The target was a bacteriocin immunity protein from Lactobacillaceae; proteins of this family protect bacteria from the antimicrobial peptides called bacteriocins. The chain shown may be one domain of it:

Target sequence: MTFKKPDADWLHDSLSELLSNNIISDTEKSIFVSAKKALEKTKNDRSVVSLLKSQLTPLAINQKLTAVSVQFFNELSQRYIGPTGIGGRDVLFNI

The binder was a nanobody, a single antibody domain that usually grips its target through three loops, CDR1, CDR2 and CDR3. The starting design was:

Starting binder: DVQLQASGGGSVQAGGSLRLSCVASQNIDSLRSLGWYRQVPGSQRERVALIGFGLNIYAGSVEGRFTISRDNAKNSIYLQMNNLKPEDSAVYYCRAFKGQVYWGQGTQVTVSS

In silico complex, binder last:
Amino acid sequence: MTFKKPDADWLHDSLSELLSNNIISDTEKSIFVSAKKALEKTKNDRSVVSLLKSQLTPLAINQKLTAVSVQFFNELSQRYIGPTGIGGRDVLFNI
Amino acid sequence: DVQLQASGGGSVQAGGSLRLSCVASQNIDSLRSLGWYRQVPGSQRERVALIGFGLNIYAGSVEGRFTISRDNAKNSIYLQMNNLKPEDSAVYYCRAFKGQVYWGQGTQVTVSS
């Protein structure tokens, strides 16, 4: 599936990769499944990212993110700078 | 689309070492989540080691004993298995991701006490 937007293509591929192995928690899997479905349905990557950041930030603060999800969240924040770009500071907090 | 061929399995006594190799049909620079999984009959395939997301990730039971590596020039990934234990006996599969998951054929590792 191609969105003809490098960051949207990266997002879809990364969500697919994260879901393709048993290296994430059940909570993370639920979040990423919903994000992948929403991305495929709406093609609105910015809306999906806004929701992802809001769901992942509390897990990052509470140190509940797996190491691979921290790496994904950091990359997501670097690619999608916007109103929720303030969340990028939250991602760097104690990870 | 991606073909993976694993080799290097065999029989060894506990405490011994084996090195598994996996050759890809494509340039492994384009492949992601390169790794090794293993399966004992009747169980689910489990992750042993993975190169992905800027990390080398190991199952807790093999950490410190197994080392995953890659050689892009040879389109290969490796699993160096040291200090082998009988519980390491399984069929080992190499795996890669390129839009979807691709599996190699298994190679049997048997560790006798």

Both chains are numbered sequentially as shown, not by an antibody scheme. All structures and outcomes here are computed: they describe how binding was predicted to change, and nothing was measured.

The site on the target was mostly helical, with a neighbouring loop. It combined acidic residues (Asp13, Glu17), a greasy surface (Trp10, Leu18, Ala67, Val68, Phe72) and polar residues such as Ser14, Ser16 and Gln71; the loop added Ser20, Asn21 and Ile23. In the starting model, binder Arg32 and Ser33 in CDR1 held target Glu17, Arg32 through a salt bridge and Ser33 through hydrogen bonds. From CDR2, Phe53, Leu55 and Ile57 covered the greasy surface around Val68. In CDR3, Arg95 hydrogen-bonded to Ser20 and Phe97 lay against Ser16 and Glu17. Framework Arg47 touched Ile23.

Step 1 was phenylalanine 53 to aspartate, in CDR2. It was predicted to be strongly deleterious, and the start remained the running best. Phe53 had been in contact with target Glu17, Leu18, Ile23 and Val68. The modelling found no trustworthy arrangement for the mutant, so its contacts cannot be read. A likely reason is that a negative charge suits neither the greasy residues nor Glu17.

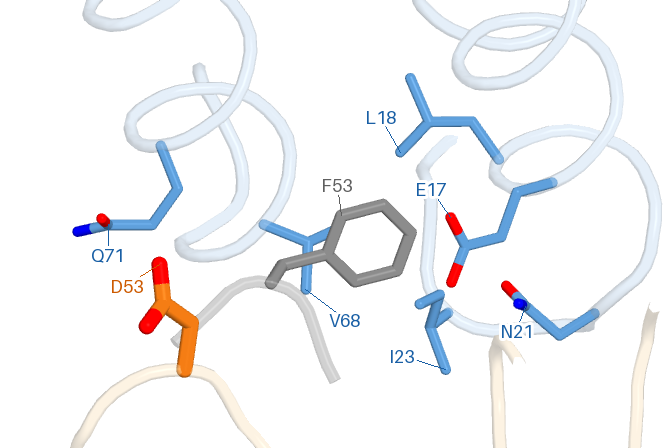
Phenylalanine 53 to aspartate, laid onto the earlier design's pose, with the old side chain gray, the new one orange and target Glu17, Leu18, Asn21, Ile23, Val68 and Gln71 blue. In every panel, a dashed line is a polar contact in that particular model; a bond that most other predictions lack is treated as absent in the text.

Step 2 was phenylalanine 97 to tyrosine, in CDR3. Predicted binding was weaker, and the mutation was dropped. Tyr97 kept the contacts with Ser16 and Glu17 and added a hydrogen bond to target Asp13, while binder Phe53 lost its contact with Ile23. That lost greasy contact may have outweighed the new polar one.

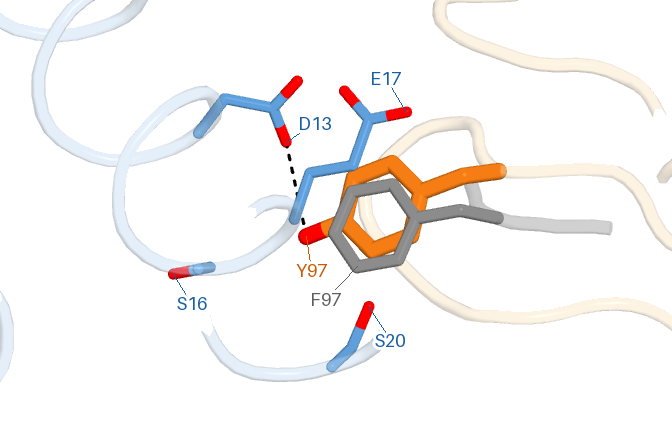
Phenylalanine 97 to tyrosine, beside target Asp13, Ser16, Glu17 and Ser20.

Step 3 was arginine 95 to proline, in CDR3. This mutant scored far below the running best, which stayed unchanged. Arg95 had hydrogen-bonded to target Ser20, including its backbone. Proline's side chain cannot form such bonds, which probably contributed, although no reliable pose was obtained to show what replaced them.

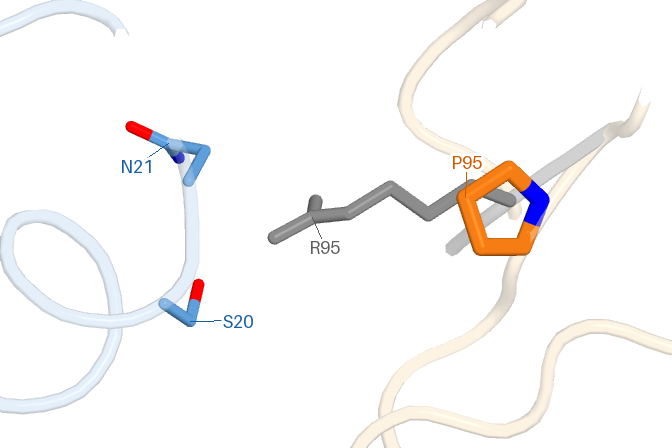
Arginine 95 to proline, laid onto the earlier design's pose, near target Ser20 and Asn21.

Step 4 was phenylalanine 53 to tyrosine. It was predicted to bind more weakly, and Phe53 was kept. Tyr53 gained a hydrogen bond to target Glu17 and a contact with Gln71, still touched Leu18 and Val68, but lost Ile23. The added hydroxyl perhaps cost more in these greasy surroundings than its hydrogen bond returned.

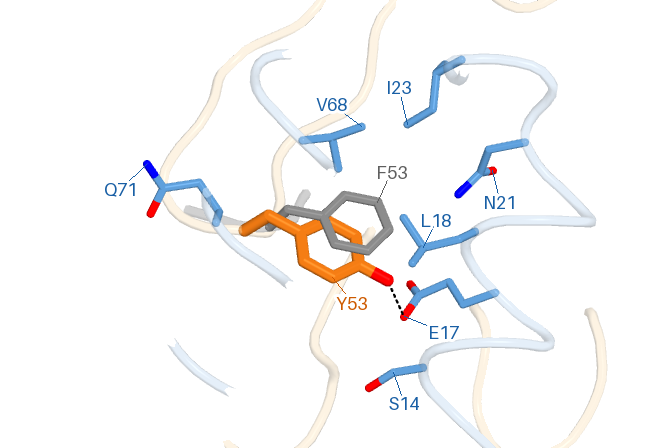
Phenylalanine 53 to tyrosine, among target Ser14, Glu17, Leu18, Asn21, Ile23, Val68 and Gln71.

Step 5 was phenylalanine 97 to asparagine. It was predicted to be strongly deleterious and was not carried forward. The original ring had rested on target Ser16 and Glu17; asparagine is smaller and uncharged, so it probably offered too little in return. The model gave no dependable view of the mutant's contacts.

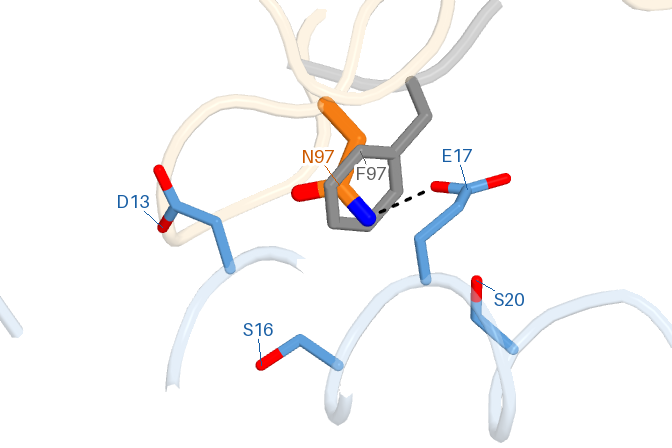
Phenylalanine 97 to asparagine, beside target Asp13, Ser16, Glu17 and Ser20.

Step 6 was valine 101 to arginine, at the far end of CDR3. Predicted binding was weaker, so Val101 stayed. Both side chains made only marginal contact with target Ser20. Elsewhere, the backbone of binder Gly99 gained a hydrogen bond to Asp13, but Arg32 lost its salt bridge with Glu17, a plausible source of the loss.

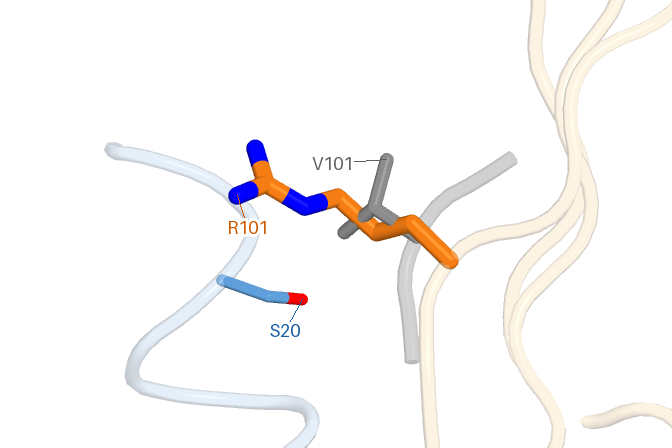
Valine 101 to arginine, near target Ser20.

Step 7 was phenylalanine 97 to isoleucine. The mutant scored far below the running best and was set aside. Isoleucine is greasy like phenylalanine but lacks its flat aromatic ring, and may have covered Ser16 and Glu17 less well. With no credible pose, that remains a guess.

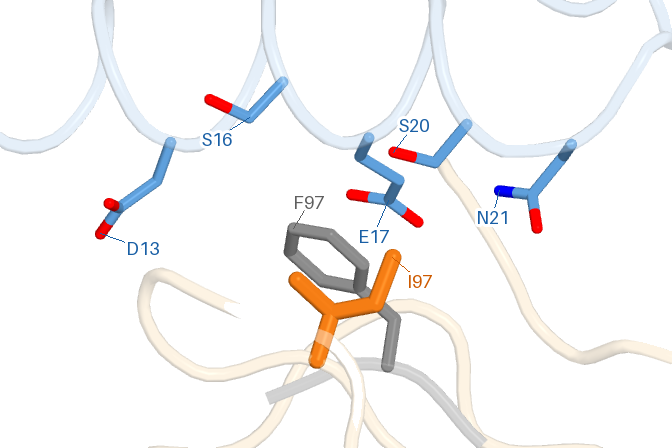
Phenylalanine 97 to isoleucine, with target Asp13, Ser16, Glu17, Ser20 and Asn21.

Step 8 was arginine 32 to isoleucine, in CDR1. It was predicted to bind more tightly and became the running best. Ile32 gave up the salt bridge with target Glu17 but touched both Asp13 and Glu17. Binder Arg95 now formed a salt bridge with Glu17 in place of its hydrogen bond to the Ser20 backbone, and Tyr37 hydrogen-bonded to Asn21. Phe53 exchanged Ile23 for Ser14, and Ser33 lost its backbone hydrogen bond to Glu17. The gain perhaps came from this rearrangement, since the charge on Glu17 was still answered.

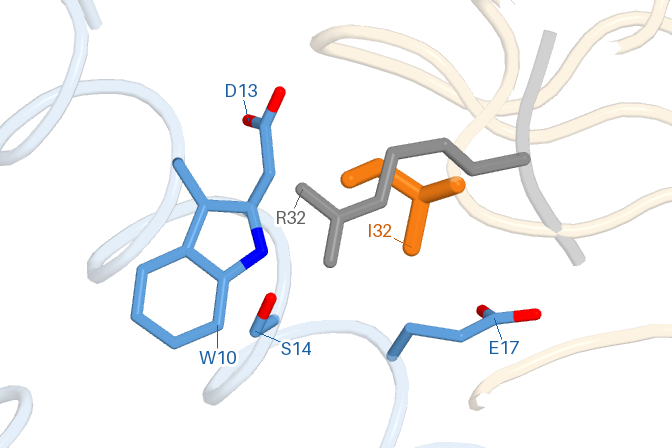
Arginine 32 to isoleucine, the old binder laid onto the new pose, near target Trp10, Asp13, Ser14 and Glu17.

Step 9 was serine 33 to asparagine, in CDR1. It was predicted to be strongly deleterious, and Ser33 was retained. Serine's hydrogen bond to target Glu17 gave way to hydrogen bonds to Asp13 and Ser14, and the whole pose shifted. Ile32 left Asp13 and Glu17 for Trp10, while Tyr37 and Arg47 turned from the loop to Glu17. The larger side chain may simply not have fitted the existing arrangement.

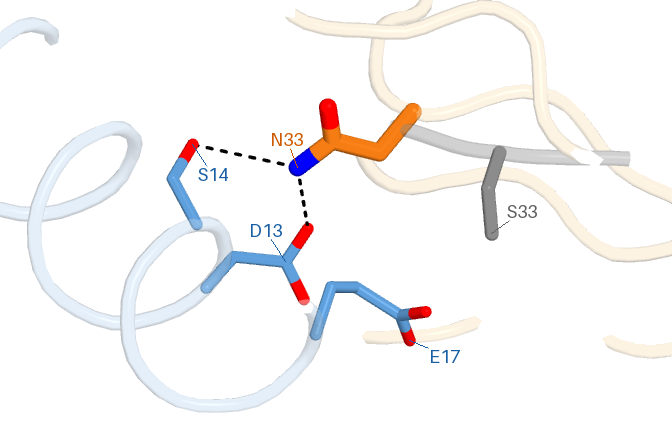
Serine 33 to asparagine, beside target Asp13, Ser14 and Glu17.

Step 10 was phenylalanine 97 to arginine. Predicted binding was stronger, and Arg97 was carried forward. Phe97 had by then been touching target Asp13, Ser16 and Glu17. Arg97 kept the last two, forming a salt bridge with Glu17 and a hydrogen bond to Ser20. A positive charge suits this acidic spot, something none of the earlier replacements at 97 had supplied, though they were tried before Ile32 was in place.

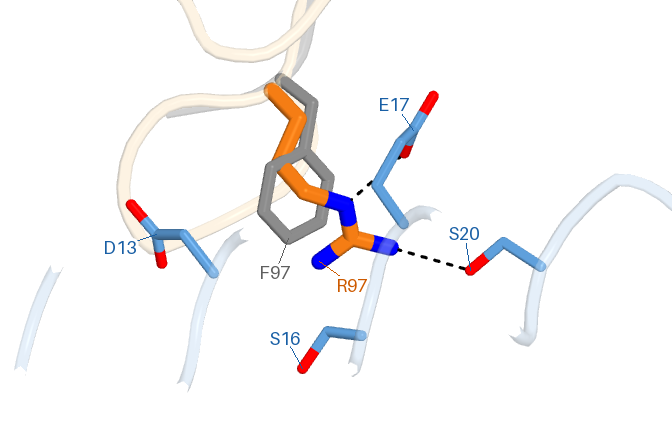
Phenylalanine 97 to arginine, with target Asp13, Ser16, Glu17 and Ser20.

Step 11 was leucine 55 to lysine, in CDR2. It scored far below the running best and was discarded. Leu55 had covered target Ala67, Val68 and Gln71. A charged side chain is a poor match for the greasy part of that patch, the likely reason, but the modelled pose was too uncertain to show new contacts.

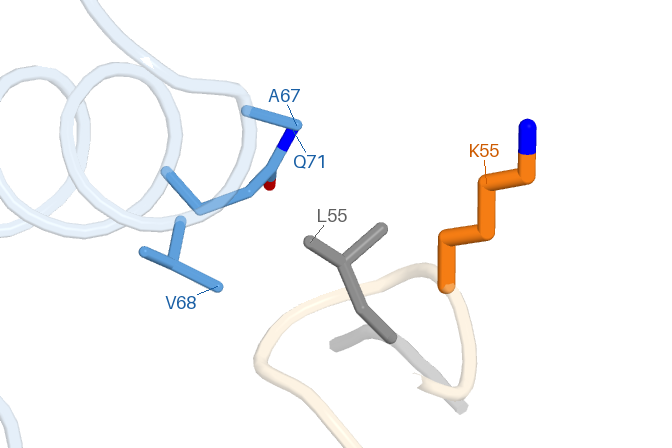
Leucine 55 to lysine, laid onto the earlier design's pose, over target Ala67, Val68 and Gln71.

Step 12 was isoleucine 57 to arginine, also in CDR2. Predicted binding was far weaker, and Ile57 remained. Its firm contacts with target Ile23 and Val68 became marginal. New contacts from Phe53 to Phe72 and from Arg97 to Asp13 did not make up for this, probably because a charge fits poorly between two greasy residues.

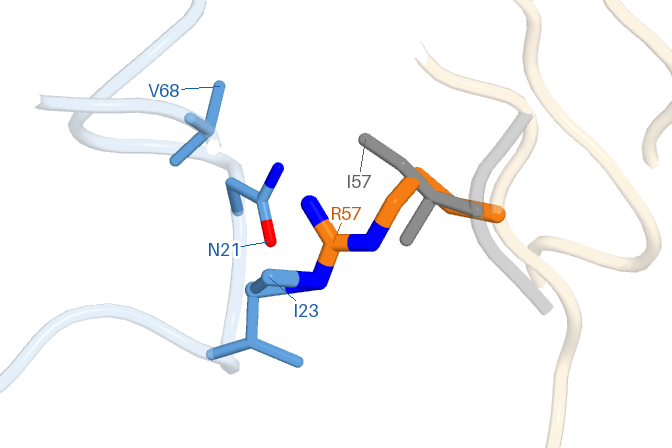
Isoleucine 57 to arginine, near target Asn21, Ile23 and Val68.

Step 13 was leucine 50 to lysine, at the edge of CDR2. The mutation was predicted to be strongly deleterious and went no further. Leu50 had made only slight contact with target Glu17 and Asn21, whereas Lys50 formed a salt bridge with Glu17. The contacts therefore do not explain the drop.

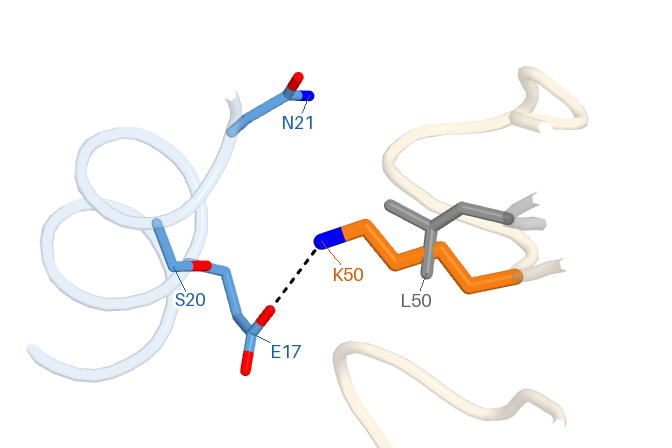
Leucine 50 to lysine, beside target Glu17, Ser20 and Asn21.

Step 14 was glycine 52 to leucine, in CDR2. This was predicted to be beneficial, and Leu52 joined the running best. Glycine had no lasting contact with the target; leucine reached Glu17 and Val68. Ile32 also gained Trp10, Arg47 gained Ile23, and Phe53 swapped Glu17 for Gln71. Extra greasy surface beside Val68 is a reasonable explanation.

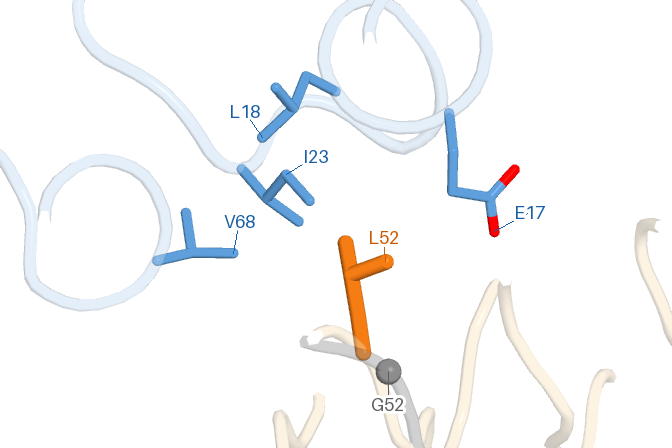
Glycine 52 to leucine, with target Glu17, Leu18, Ile23 and Val68.

Step 15 was phenylalanine 53 to leucine. It was predicted to be roughly neutral, and the running best kept Phe53. Leu53 retained target Leu18 and Phe72 and gained Trp10, but lost Ser14, Val68 and Gln71. Arg47 gained a hydrogen bond to Asn21, while it lost Ile23 and Ile32 lost Trp10. Leucine is also greasy, which may be why the exchange balanced out.

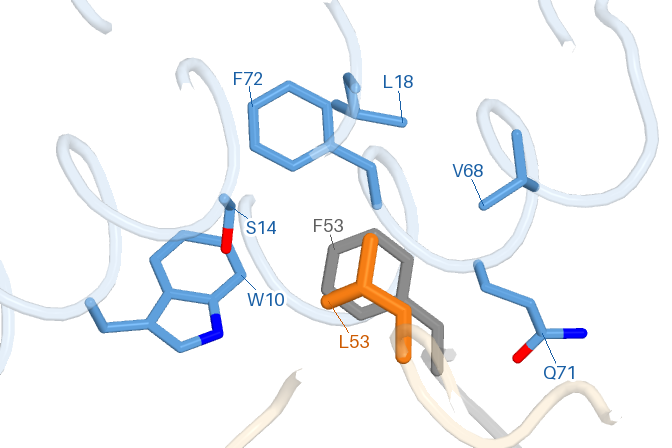
Phenylalanine 53 to leucine, among target Trp10, Ser14, Leu18, Val68, Gln71 and Phe72.

Step 16 was glycine 99 to lysine, in CDR3. Its score was level with the running best, which was left as it was. Gly99 had made a backbone hydrogen bond to target Asp13; Lys99 made only light contact with Asp9, His12 and Asp13. The positive charge near two acidic residues may have offset the lost bond.

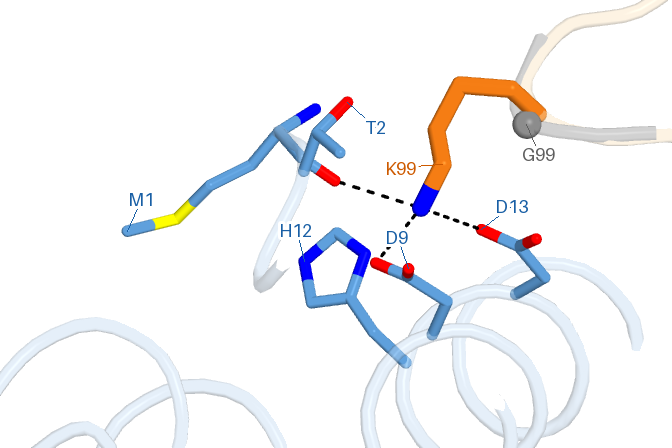
Glycine 99 to lysine, near target Met1, Thr2, Asp9, His12 and Asp13.

Step 17 was leucine 55 to proline. It was predicted to bind far more weakly and was rejected. Pro55 held no stable contact with the target, so Ala67, Val68 and Gln71 all lost their partner. Tyr37 and Arg47 also let go of Asn21. Proline's smaller, rigid side chain probably could not replace leucine's cover.

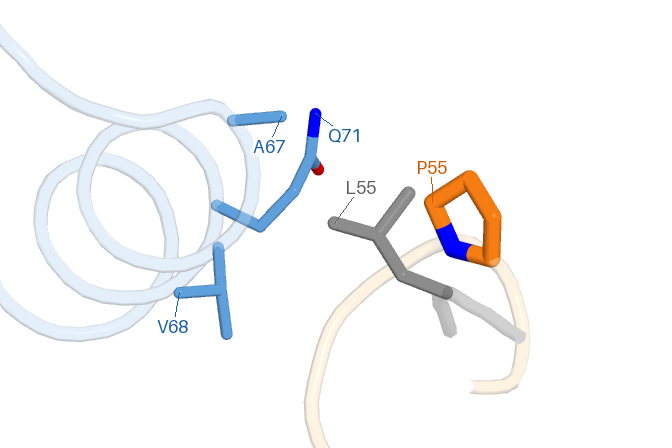
Leucine 55 to proline, over target Ala67, Val68 and Gln71.

Step 18 was serine 33 to arginine. Predicted binding was much weaker, and Ser33 stayed. Arg33 still touched target Glu17 but lost serine's hydrogen bond and formed no salt bridge in its place. Tyr37 and Arg47 lost their contacts with Asn21. Size is the likeliest problem, as it may have been with asparagine.

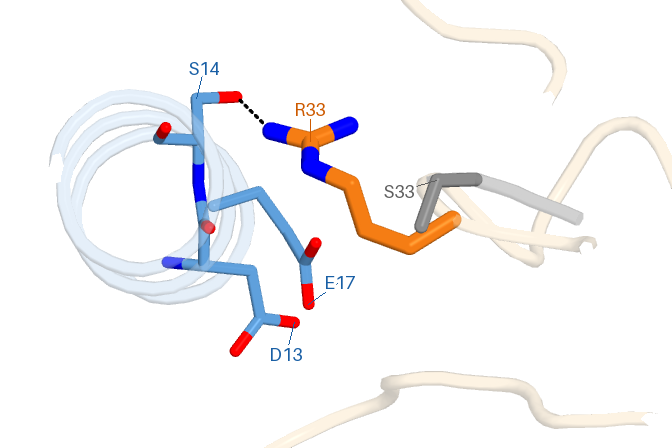
Serine 33 to arginine, beside target Asp13, Ser14 and Glu17.

The overall best was therefore the design from step 14, carrying Ile32, Leu52 and Arg97. It was predicted to bind far more tightly than the start, with a confidently modelled interface.

Final binder: DVQLQASGGGSVQAGGSLRLSCVASQNIDSLISLGWYRQVPGSQRERVALILFGLNIYAGSVEGRFTISRDNAKNSIYLQMNNLKPEDSAVYYCRARKGQVYWGQGTQVTVSS

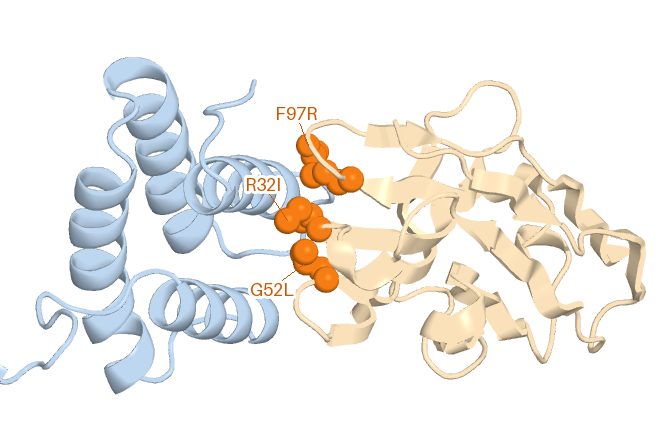
The whole final complex, with the target pale blue, the binder pale orange and the side chains that differ from the start shown as orange spheres.

The predictions favor a binder that pairs a greasy CDR2 with positive charge in CDR3. Positions 55 and 57 carry the cover over Ala67, Val68 and Ile23 and call for greasy side chains; lysine or proline at 55 and arginine at 57 were all predicted to be costly. Position 52 gained from leucine. Position 53 also wants a greasy residue: phenylalanine and leucine came out about equal, tyrosine was worse and aspartate far worse.

Glu17 is the polar centre of the site. Arginine at 97 was favored over phenylalanine, and Arg95 also pairs with Glu17 in the final model, though only proline was tried there, before that pairing appeared. More charge is not automatically better: lysine at 50 reached Glu17 and still fared badly. At 33, small serine was preferred to asparagine or arginine, while at 32 isoleucine was favored over arginine. Positions 99 and 101 offered no predicted gain from the single change tried at each. These lessons depend partly on the background in which each mutation was tested, and whether any of these designs truly binds remains unknown.